# Mutating a nanobody against a YunG family protein

This site posed the problem of covering a chemically mixed surface. On the target, a YunG family protein from Bacillales, aliphatic and aromatic side chains lay among lysines, glutamate and asparagines, spread over helices and loops. A nanobody had to bury the greasy parts while leaving the polar groups with partners or access to water.

Target sequence: MNNINHEKILKALFEAWSIESSSKWTVSNPASGQCGVTAIVIQEIFGGEIVRTKISDGAWHYYNEIHHRRYDFTESQFDVAPQYEDIRSTREEAFSDTNLDQYTYLIKSFKNALGMV

Starting nanobody (VHH): QVQLVESGGGSVQPGESLRLSCQASGRGFSEMVMAWYRQAPGKQRELVARIITPDIILYGDSAWGRFTISRDNTRNTVYLQMTSLNVEDTAVYYCNGLRLALSPDEEPEDYWGRGTQVTVSS

Backbone model:
Amino acid sequence: MNNINHEKILKALFEAWSIESSSKWTVSNPASGQCGVTAIVIQEIFGGEIVRTKISDGAWHYYNEIHHRRYDFTESQFDVAPQYEDIRSTREEAFSDTNLDQYTYLIKSFKNALGMV
Amino acid sequence: QVQLVESGGGSVQPGESLRLSCQASGRGFSEMVMAWYRQAPGKQRELVARIITPDIILYGDSAWGRFTISRDNTRNTVYLQMTSLNVEDTAVYYCNGLRLALSPDEEPEDYWGRGTQVTVSS
């Protein structure tokens, strides 16, 4: 069973997320609106698949599956955890939830937070 | 342009250890995600270990608990310390380097070494 350092990754994401990676970002909810852009960046670095589930407002929520294990790094944006269906998705589908400026910001800020400069 | 050269392969008996090295030339080693892959005869290439930072490492199932990946950014080198080797670890081991794309329209830069043979037999 592969075990990625979830705690360190999440700490780096909290440092990296800002209004520049999502217009819904707040100090009290830094993960808000970050799911698509985060799923793409995580897949780029760690590999695996992007997966999705429907949430209560009818929108898609994007997250990751790495070595057959679910990782929802933006789960903290929700008061109640989603009903995870782990439906296979794509980078293109997840990108519809973000834009080039937000993606470019997050990949750079996350690399810096990880010390990859 | 990055070139990757593996070394340290060889023949050993079950239970023994080997240390593989991968020397990178060119620019930007410290910003690359480095990895070891292997390919046994008749099998597809599989991830052995990936190192993003010294503290953030992903191990494949076959390596977990027995192998350790590390990197030295001052020497542009990645290591794979292999212990408790068994015959199923016999493979060509490849060094891989990945420079992340800054745009979803771009592909990451993906570099491969030529590989080093590891043979475990009694």
């Amino acid at each position: 069973m592969n075990n990625i350092n979830h705690e360190k990754i999440l700490k780096a994401l909290f440092e990296a997320w800002s209004i520049e990676s999502s217009s819904k970002w707040t100090v009290s909810n830094p993960a808000s609106g970050q799911c698509g852009v985060t799923a793409i960046v995580i897949q780029e670095i760690f590999g695996g698949e992007i997966v999705r589930t429907k949430i209560s407002d009818g929108a898609w929520h994007y997250y990751n599956e790495i070595h057959h294990r679910r990782y929802d790094f933006t789960e903290s944006q929700f008061d109640v955890a989603p009903q995870y269906e782990d439906i296979r998705s794509t980078r293109e589908e997840a990108f519809s939830d973000t834009n080039l400026d937000q993606y470019t910001y997050l990949i750079k800020s996350f690399k810096n937070a990880l010390g990859m400069v | 342009q990055v070139q990757l050269v593996e070394s340290g392969g060889g023949s050993v008996q079950p239970g023994e250890s080997l240390r593989l090295s991968c020397q990178a030339s060119g620019r930007g080693f410290s910003e690359m995600v480095m990895a070891w892959y292997r390919q046994a005869p008749g099998k597809q290439r599989e991830l052995v270990a990936r190192i993003i930072t010294p503290d953030i490492i992903l191990y494949g199932d076959s390596a977990w608990g027995r192998f350790t990946i590390s990197r030295d950014n001052t020497r542009n080198t990645v290591y794979l310390q292999m212990t408790s080797l068994n015959v199923e670890d016999t493979a060509v081991y490849y060094c891989n380097g990945l420079r992340l794309a800054l745009s979803p329209d771009e592909e990451p830069e993906d570099y491969w070494g030529r590989g080093t043979q590891v043979t475990v037999s009694s």

Residues are numbered sequentially along each chain, without an antibody numbering scheme. All structures and binding effects here were computed rather than measured, and they could be mistaken.

In the starting model, the nanobody's CDR2 lay against the target's N-terminal region and its Ile45, Phe46 and Leu114, while CDR3 ran past target Glu44 and Lys111 toward Phe95 and Tyr103. Each variant was built on the current lead, initially this design, and compared with it.

## Isoleucine 57 to leucine

Predicted binding was essentially unchanged when isoleucine 57 in CDR2 was mutated to leucine. The isoleucine had only grazed target Asn3 and Ile4, and the leucine grazed Ile4, so the branching of such a peripheral side chain probably mattered little. The starting design remained the lead.

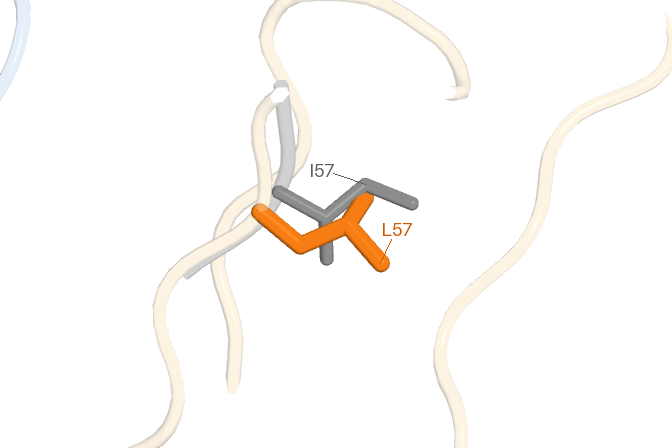
Isoleucine 57 to leucine, with no target residue near enough to draw; close-ups show the old side chain in gray, the new in orange and target residues in blue. Dashes in these pictures mark polar contacts in a single prediction; the text goes by what most predictions agree on, which may be fewer bonds.

## Leucine 100 to tyrosine

Mutating leucine 100 in CDR3 to tyrosine lowered predicted affinity, and the variant was dropped. The leucine had rested against target Glu44, Ile45 and Lys111, whose charged residues also offer methylene groups for packing. The tyrosine variant could not be placed reliably, so a poor fit for the ring is only a guess.

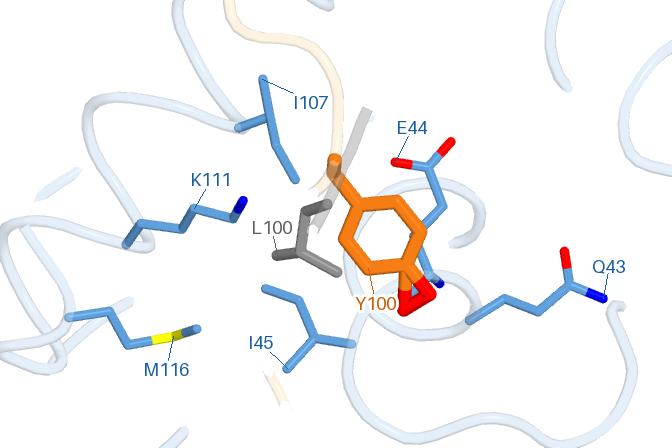
Leucine 100 to tyrosine, with target Glu44, Ile45, Ile107 and Lys111.

## Isoleucine 52 to valine

The variant with isoleucine 52 mutated to valine outperformed the lead in silico and replaced it. Both CDR2 side chains touched the hydrophobic cluster of target Ile45, Phe46 and Met116. The contacts therefore did not explain the gain, although a residue one carbon smaller may have fitted more comfortably.

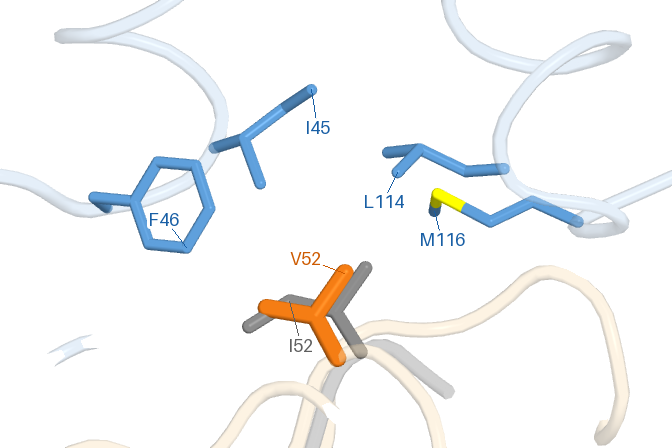
Isoleucine 52 to valine, with target Ile45, Phe46, Leu114 and Met116.

## Leucine 58 to isoleucine

Changing leucine 58 in CDR2 to isoleucine was predicted to be severely damaging, and the lead kept its leucine. That residue had lain against target Ile4 and His67, whereas the variant yielded no trustworthy binding geometry. Because the two residues are isomers, shape seemed a likelier cause than hydrophobicity.

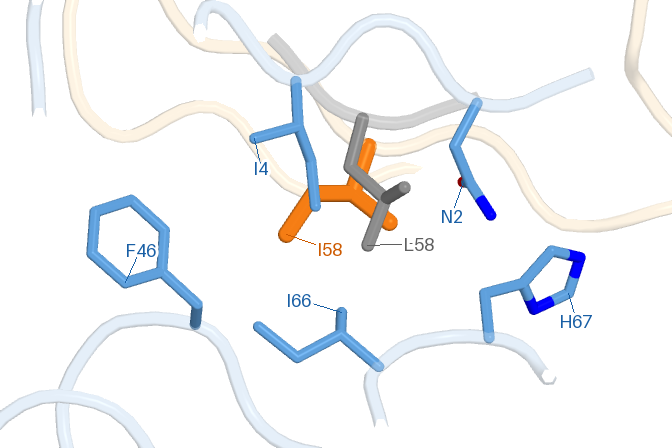
Leucine 58 to isoleucine, with target Asn2, Ile4, Phe46, Ile66 and His67.

## Valine 52 to phenylalanine and leucine 100 to isoleucine

Together, valine 52 to phenylalanine and leucine 100 to isoleucine scored far below the current lead, and neither was kept. Val52 had contacted target Ile45, Phe46 and Met116, and the nanobody's Leu100 had contacted Glu44, Ile45, Ile107 and Lys111. The new complex was too uncertain to interpret, and this variant alone could not apportion the loss.

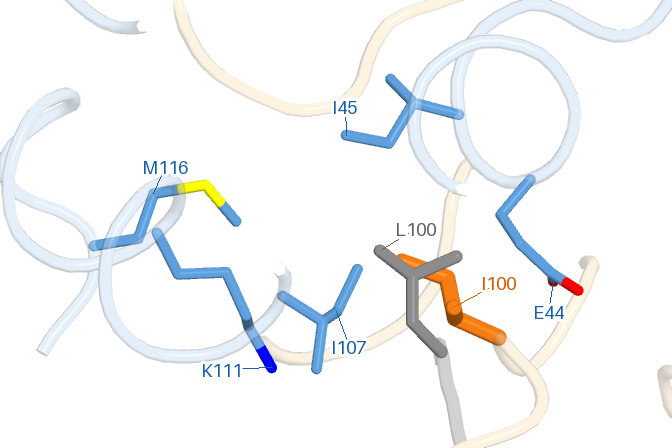
Leucine 100 to isoleucine, one of the paired mutations, with target Glu44, Ile45, Ile107, Lys111 and Met116.

## Arginine 50 to lysine and threonine 53 to isoleucine

With arginine 50 mutated to lysine and threonine 53 to isoleucine, predicted affinity was much higher, and this CDR2 variant became the lead. Arg50 had leaned on target Phe46 and hydrogen-bonded to its backbone; the lysine bonded to the backbone of Ile45 instead. Ile53 touched target Leu114 as the threonine had, but offered a wholly nonpolar surface, plausibly a better match for a leucine. Either mutation, or both, could have produced the gain.

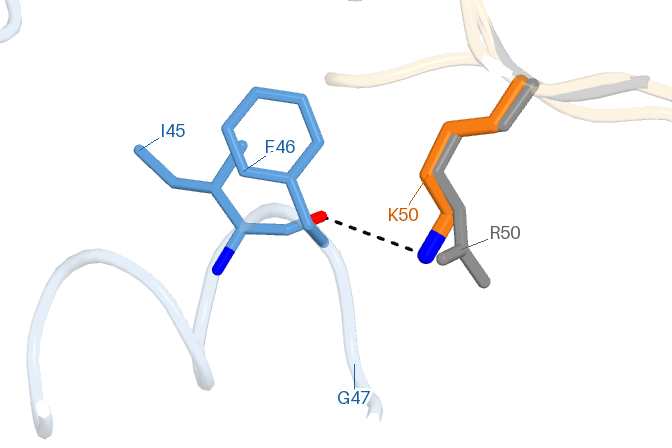
Arginine 50 to lysine, one of the paired mutations, with target Ile45, Phe46 and Gly47.

## Leucine 100 to isoleucine and proline 108 to glutamate

Predicted binding was reduced by combining leucine 100 to isoleucine with proline 108 to glutamate, so the lead stood. Ile100 retained target Glu44, Ile45 and Ile107 but not Lys111. Where the proline had skimmed Glu44, the glutamate brought a like charge close to it. The salt bridge from nanobody Glu31 to target Lys111 also disappeared, as did the backbone hydrogen bond from nanobody Leu102 to target Thr104. Repulsion and altered packing may both have contributed.

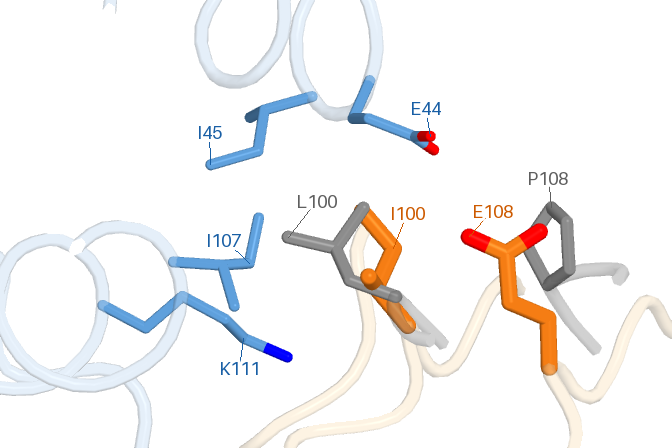
Leucine 100 to isoleucine and proline 108 to glutamate, with target Glu44, Ile45, Ile107 and Lys111.

## Leucine 58 to alanine

Trimming leucine 58 to alanine made predicted affinity far lower, and the mutation was discarded. The leucine had sat against target Ile4, which the methyl group scarcely reached, and neighboring nanobody Tyr59 lost its backbone hydrogen bond to target Asn2. Leucine's length and shape may have helped hold this strand against the target's N-terminus.

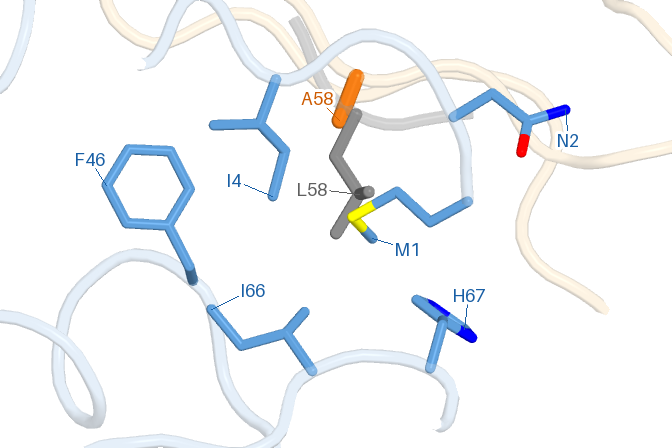
Leucine 58 to alanine, with target Met1, Asn2, Ile4, Phe46, Ile66 and His67.

## Leucine 100 to asparagine

The leucine 100 to asparagine variant underperformed in silico and was set aside. The amide kept target Glu44, Ile107 and Lys111 and hydrogen-bonded to the lysine, while nanobody Ala101 gained backbone hydrogen bonds to target Glu44 and Tyr103. However, contact with Ile45 was lost, along with the Glu31 salt bridge and a hydrogen bond from nanobody Ser30 to the backbone of target Val117. The new bonds apparently did not repay those losses and the cost of desolvating an amide.

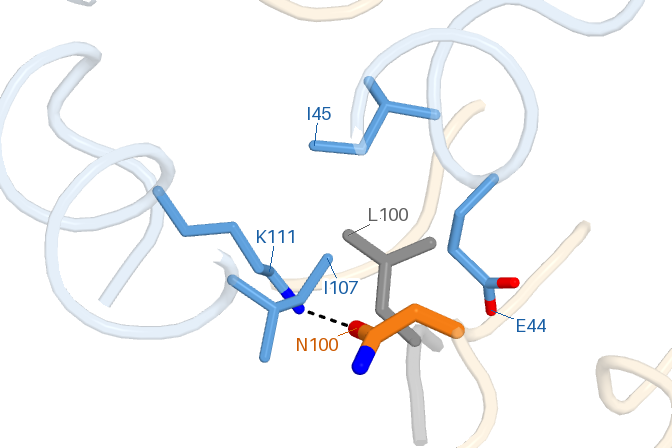
Leucine 100 to asparagine, with target Glu44, Ile45, Ile107 and Lys111.

## Leucine 100 to phenylalanine

Mutating leucine 100 to phenylalanine was predicted to be damaging, leaving the lead in place. The ring met the same target residues, Glu44, Ile45, Ile107 and Lys111, and nanobody Leu58 gained target Ile66. Farther along CDR3, though, Leu102 lost its bond to target Thr104 and Pro104 lost contact with target Phe95. The larger side chain may have nudged the loop out of position.

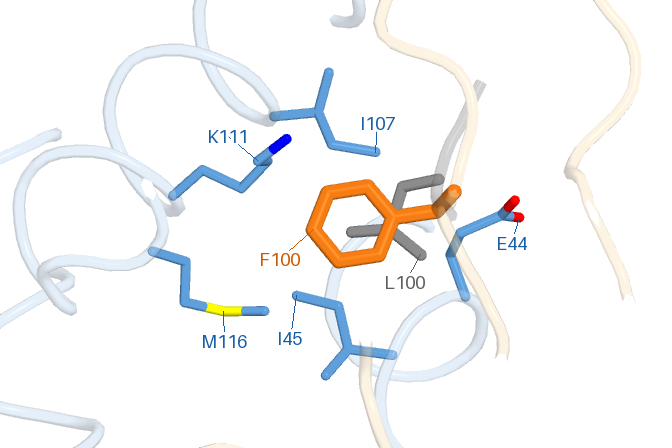
Leucine 100 to phenylalanine, with target Glu44, Ile45, Ile107, Lys111 and Met116.

## Leucine 58 to phenylalanine

Predicted binding fell sharply with leucine 58 mutated to phenylalanine, which was not carried forward. The ring exchanged target Ile4 for Met1, Phe46 and His67, and the distant links from nanobody Glu31 to target Lys111 and from Leu102 to Thr104 both vanished. Smaller, isomeric and larger replacements had now all fared badly, suggesting a close match to leucine's shape.

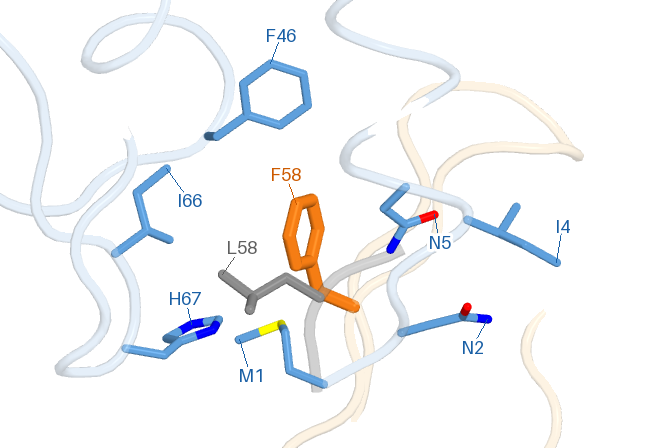
Leucine 58 to phenylalanine, with target Met1, Asn2, Ile4, Asn5, Phe46, Ile66 and His67.

## Proline 104 to phenylalanine

Changing proline 104 in CDR3 to phenylalanine was predicted to be advantageous, and the variant took over as lead. The proline had touched target Phe95, Leu100 and Tyr103. The phenylalanine kept both aromatic partners, gave up the leucine, reached Ile40 and Arg91, and formed a backbone hydrogen bond to Arg91. Nanobody Leu58 also picked up target Ile66. A broad ring probably covered this aromatic patch better, and removing proline freed a backbone NH.

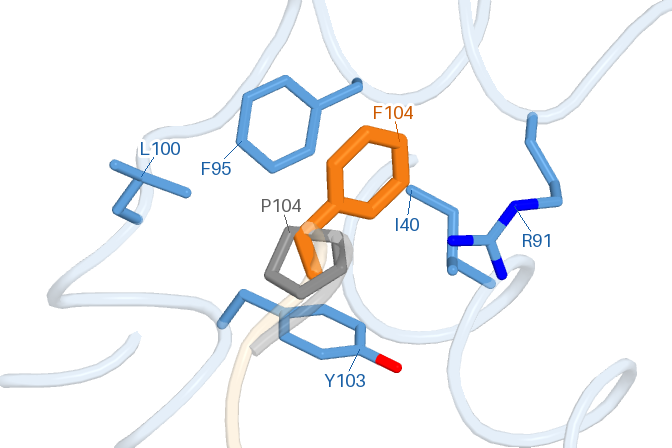
Proline 104 to phenylalanine, with target Ile40, Arg91, Phe95, Leu100 and Tyr103.

## Valine 52 to phenylalanine

On its own, valine 52 to phenylalanine scored far below the current lead and was rejected. The ring kept target Phe46 but lost Ile45 and Met116, and the nanobody shifted. CDR2 found new contacts with target Asn3 and Ile4, while CDR1 lost its hold on Lys111 and Val117. Given valine's earlier advantage over isoleucine, space here appeared to be tight.

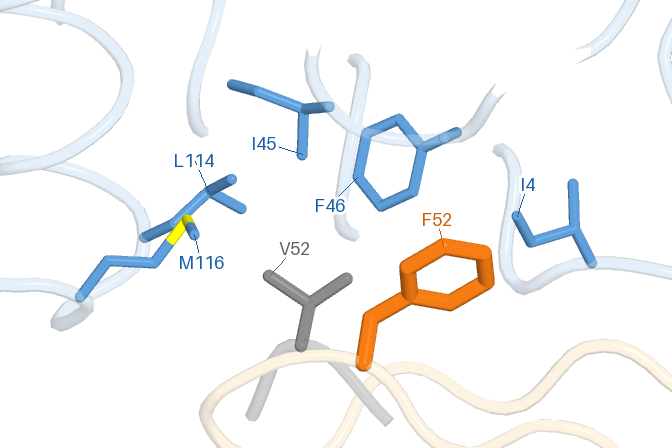
Valine 52 to phenylalanine, with target Ile4, Ile45, Phe46, Leu114 and Met116.

## Glutamate 31 to tryptophan

Mutating glutamate 31 in CDR1 to tryptophan greatly reduced predicted binding, so the glutamate stayed. It had formed a salt bridge with target Lys111 and rested against Val117, whereas the indole only brushed Met116 and Val117. The variant seemed to surrender a charge pair for very little buried surface.

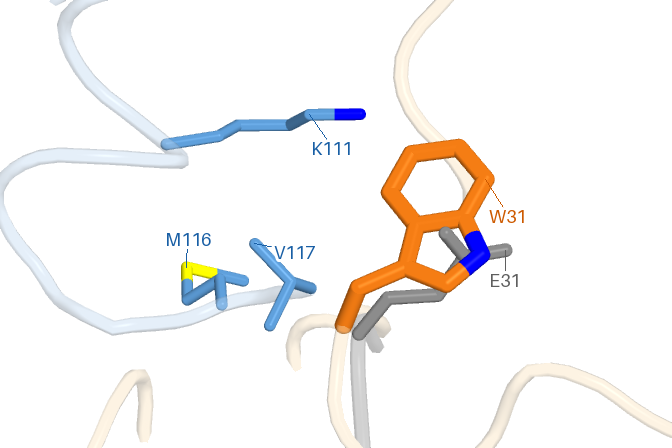
Glutamate 31 to tryptophan, with target Lys111, Met116 and Val117.

## Isoleucine 53 to phenylalanine

Predicted affinity was lower with isoleucine 53 mutated to phenylalanine, and the lead was retained. The isoleucine had nestled against target Leu114, but the ring lay on Gly115 instead. With no side chain, glycine was presumably a poorer hydrophobic partner.

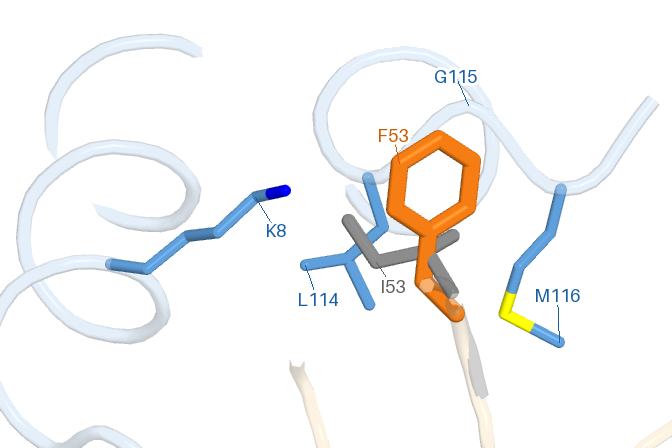
Isoleucine 53 to phenylalanine, with target Lys8, Leu114, Gly115 and Met116.

## Tyrosine 59 to histidine

Mutating tyrosine 59 in CDR2 to histidine was predicted to be tolerated, scoring about level with the lead without displacing it. The backbone hydrogen bond to target Asn2 gave way to glancing contacts with Asn2, Asn3 and His67. Nanobody Asp61 gained a backbone hydrogen bond to target His67, which may have compensated.

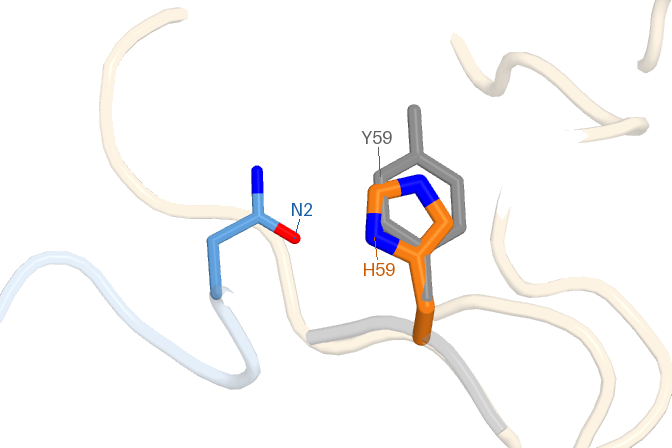
Tyrosine 59 to histidine, with target Asn2.

## Glutamate 31 to valine and phenylalanine 104 to leucine

Pairing glutamate 31 to valine with phenylalanine 104 to leucine underperformed badly in silico, and neither was adopted. Val31 still touched target Val117 but could not form the salt bridge to Lys111. Leu104 kept target Phe95 and Tyr103 but lost Ile40 and Arg91, including the hydrogen bond. Nanobody Ser30 also released target Val117, and Leu102 released Lys108. Both ends of the interface had thinned, so neither mutation could be singled out.

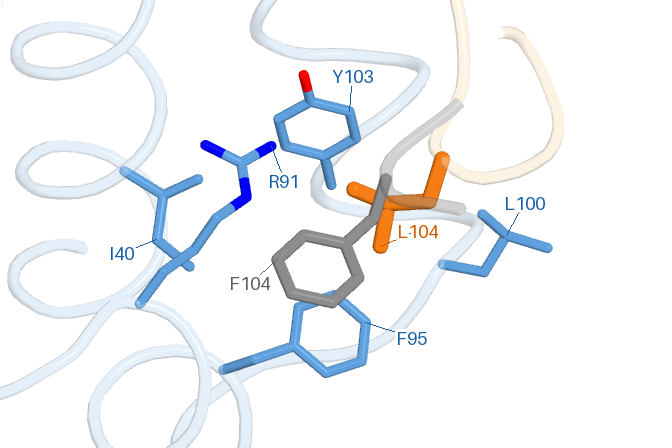
Phenylalanine 104 to leucine, one of the paired mutations, with target Ile40, Arg91, Phe95, Leu100 and Tyr103.

## The final design

The best design carried arginine 50 to lysine, isoleucine 52 to valine, threonine 53 to isoleucine and proline 104 to phenylalanine. Its predicted binding was far better than the start's, and its interface was modelled with confidence.

Final nanobody: QVQLVESGGGSVQPGESLRLSCQASGRGFSEMVMAWYRQAPGKQRELVAKIVIPDIILYGDSAWGRFTISRDNTRNTVYLQMTSLNVEDTAVYYCNGLRLALSFDEEPEDYWGRGTQVTVSS

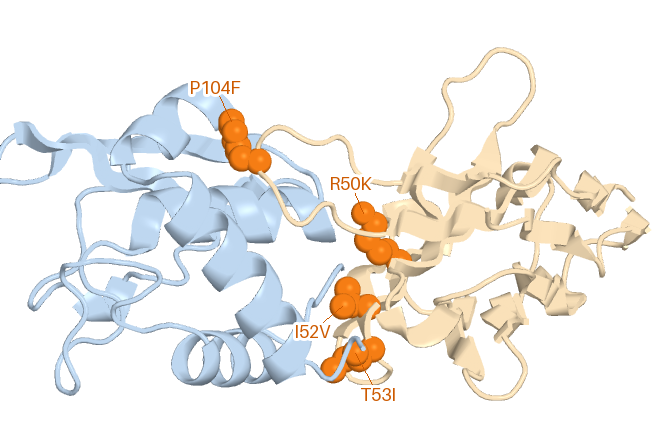
The final complex, with the target in pale blue, the nanobody in pale orange and the side chains that differ from the start as orange spheres.

## What this target wants from a binder

The predictions favored closely fitted aliphatic side chains through the middle of the interface: valine at binder position 52 against target Ile45, Phe46 and Met116, leucine at 58 against Ile4, and leucine at 100 against Glu44, Ile45 and Lys111. Isoleucine at 53, facing Leu114, was favored together with lysine at 50, bonded to the backbone of Ile45. An aromatic ring paid off at binder position 104, among target Ile40, Arg91, Phe95 and Tyr103.

Among the polar contacts, the models favored keeping binder Glu31 paired with target Lys111. Binder Asp55, paired with Lys8, and Ile56, against Ile9 and Phe46, also carried the modelled interface but were never varied. Positions 57 and 59 tolerated the conservative mutations tried.

The predictions argued against aromatic rings at binder positions 31, 52, 53, 58 and 100, against shortening or rebranching Leu58, and against an amide at 100. More tentatively, they disfavored a negative charge beside target Glu44.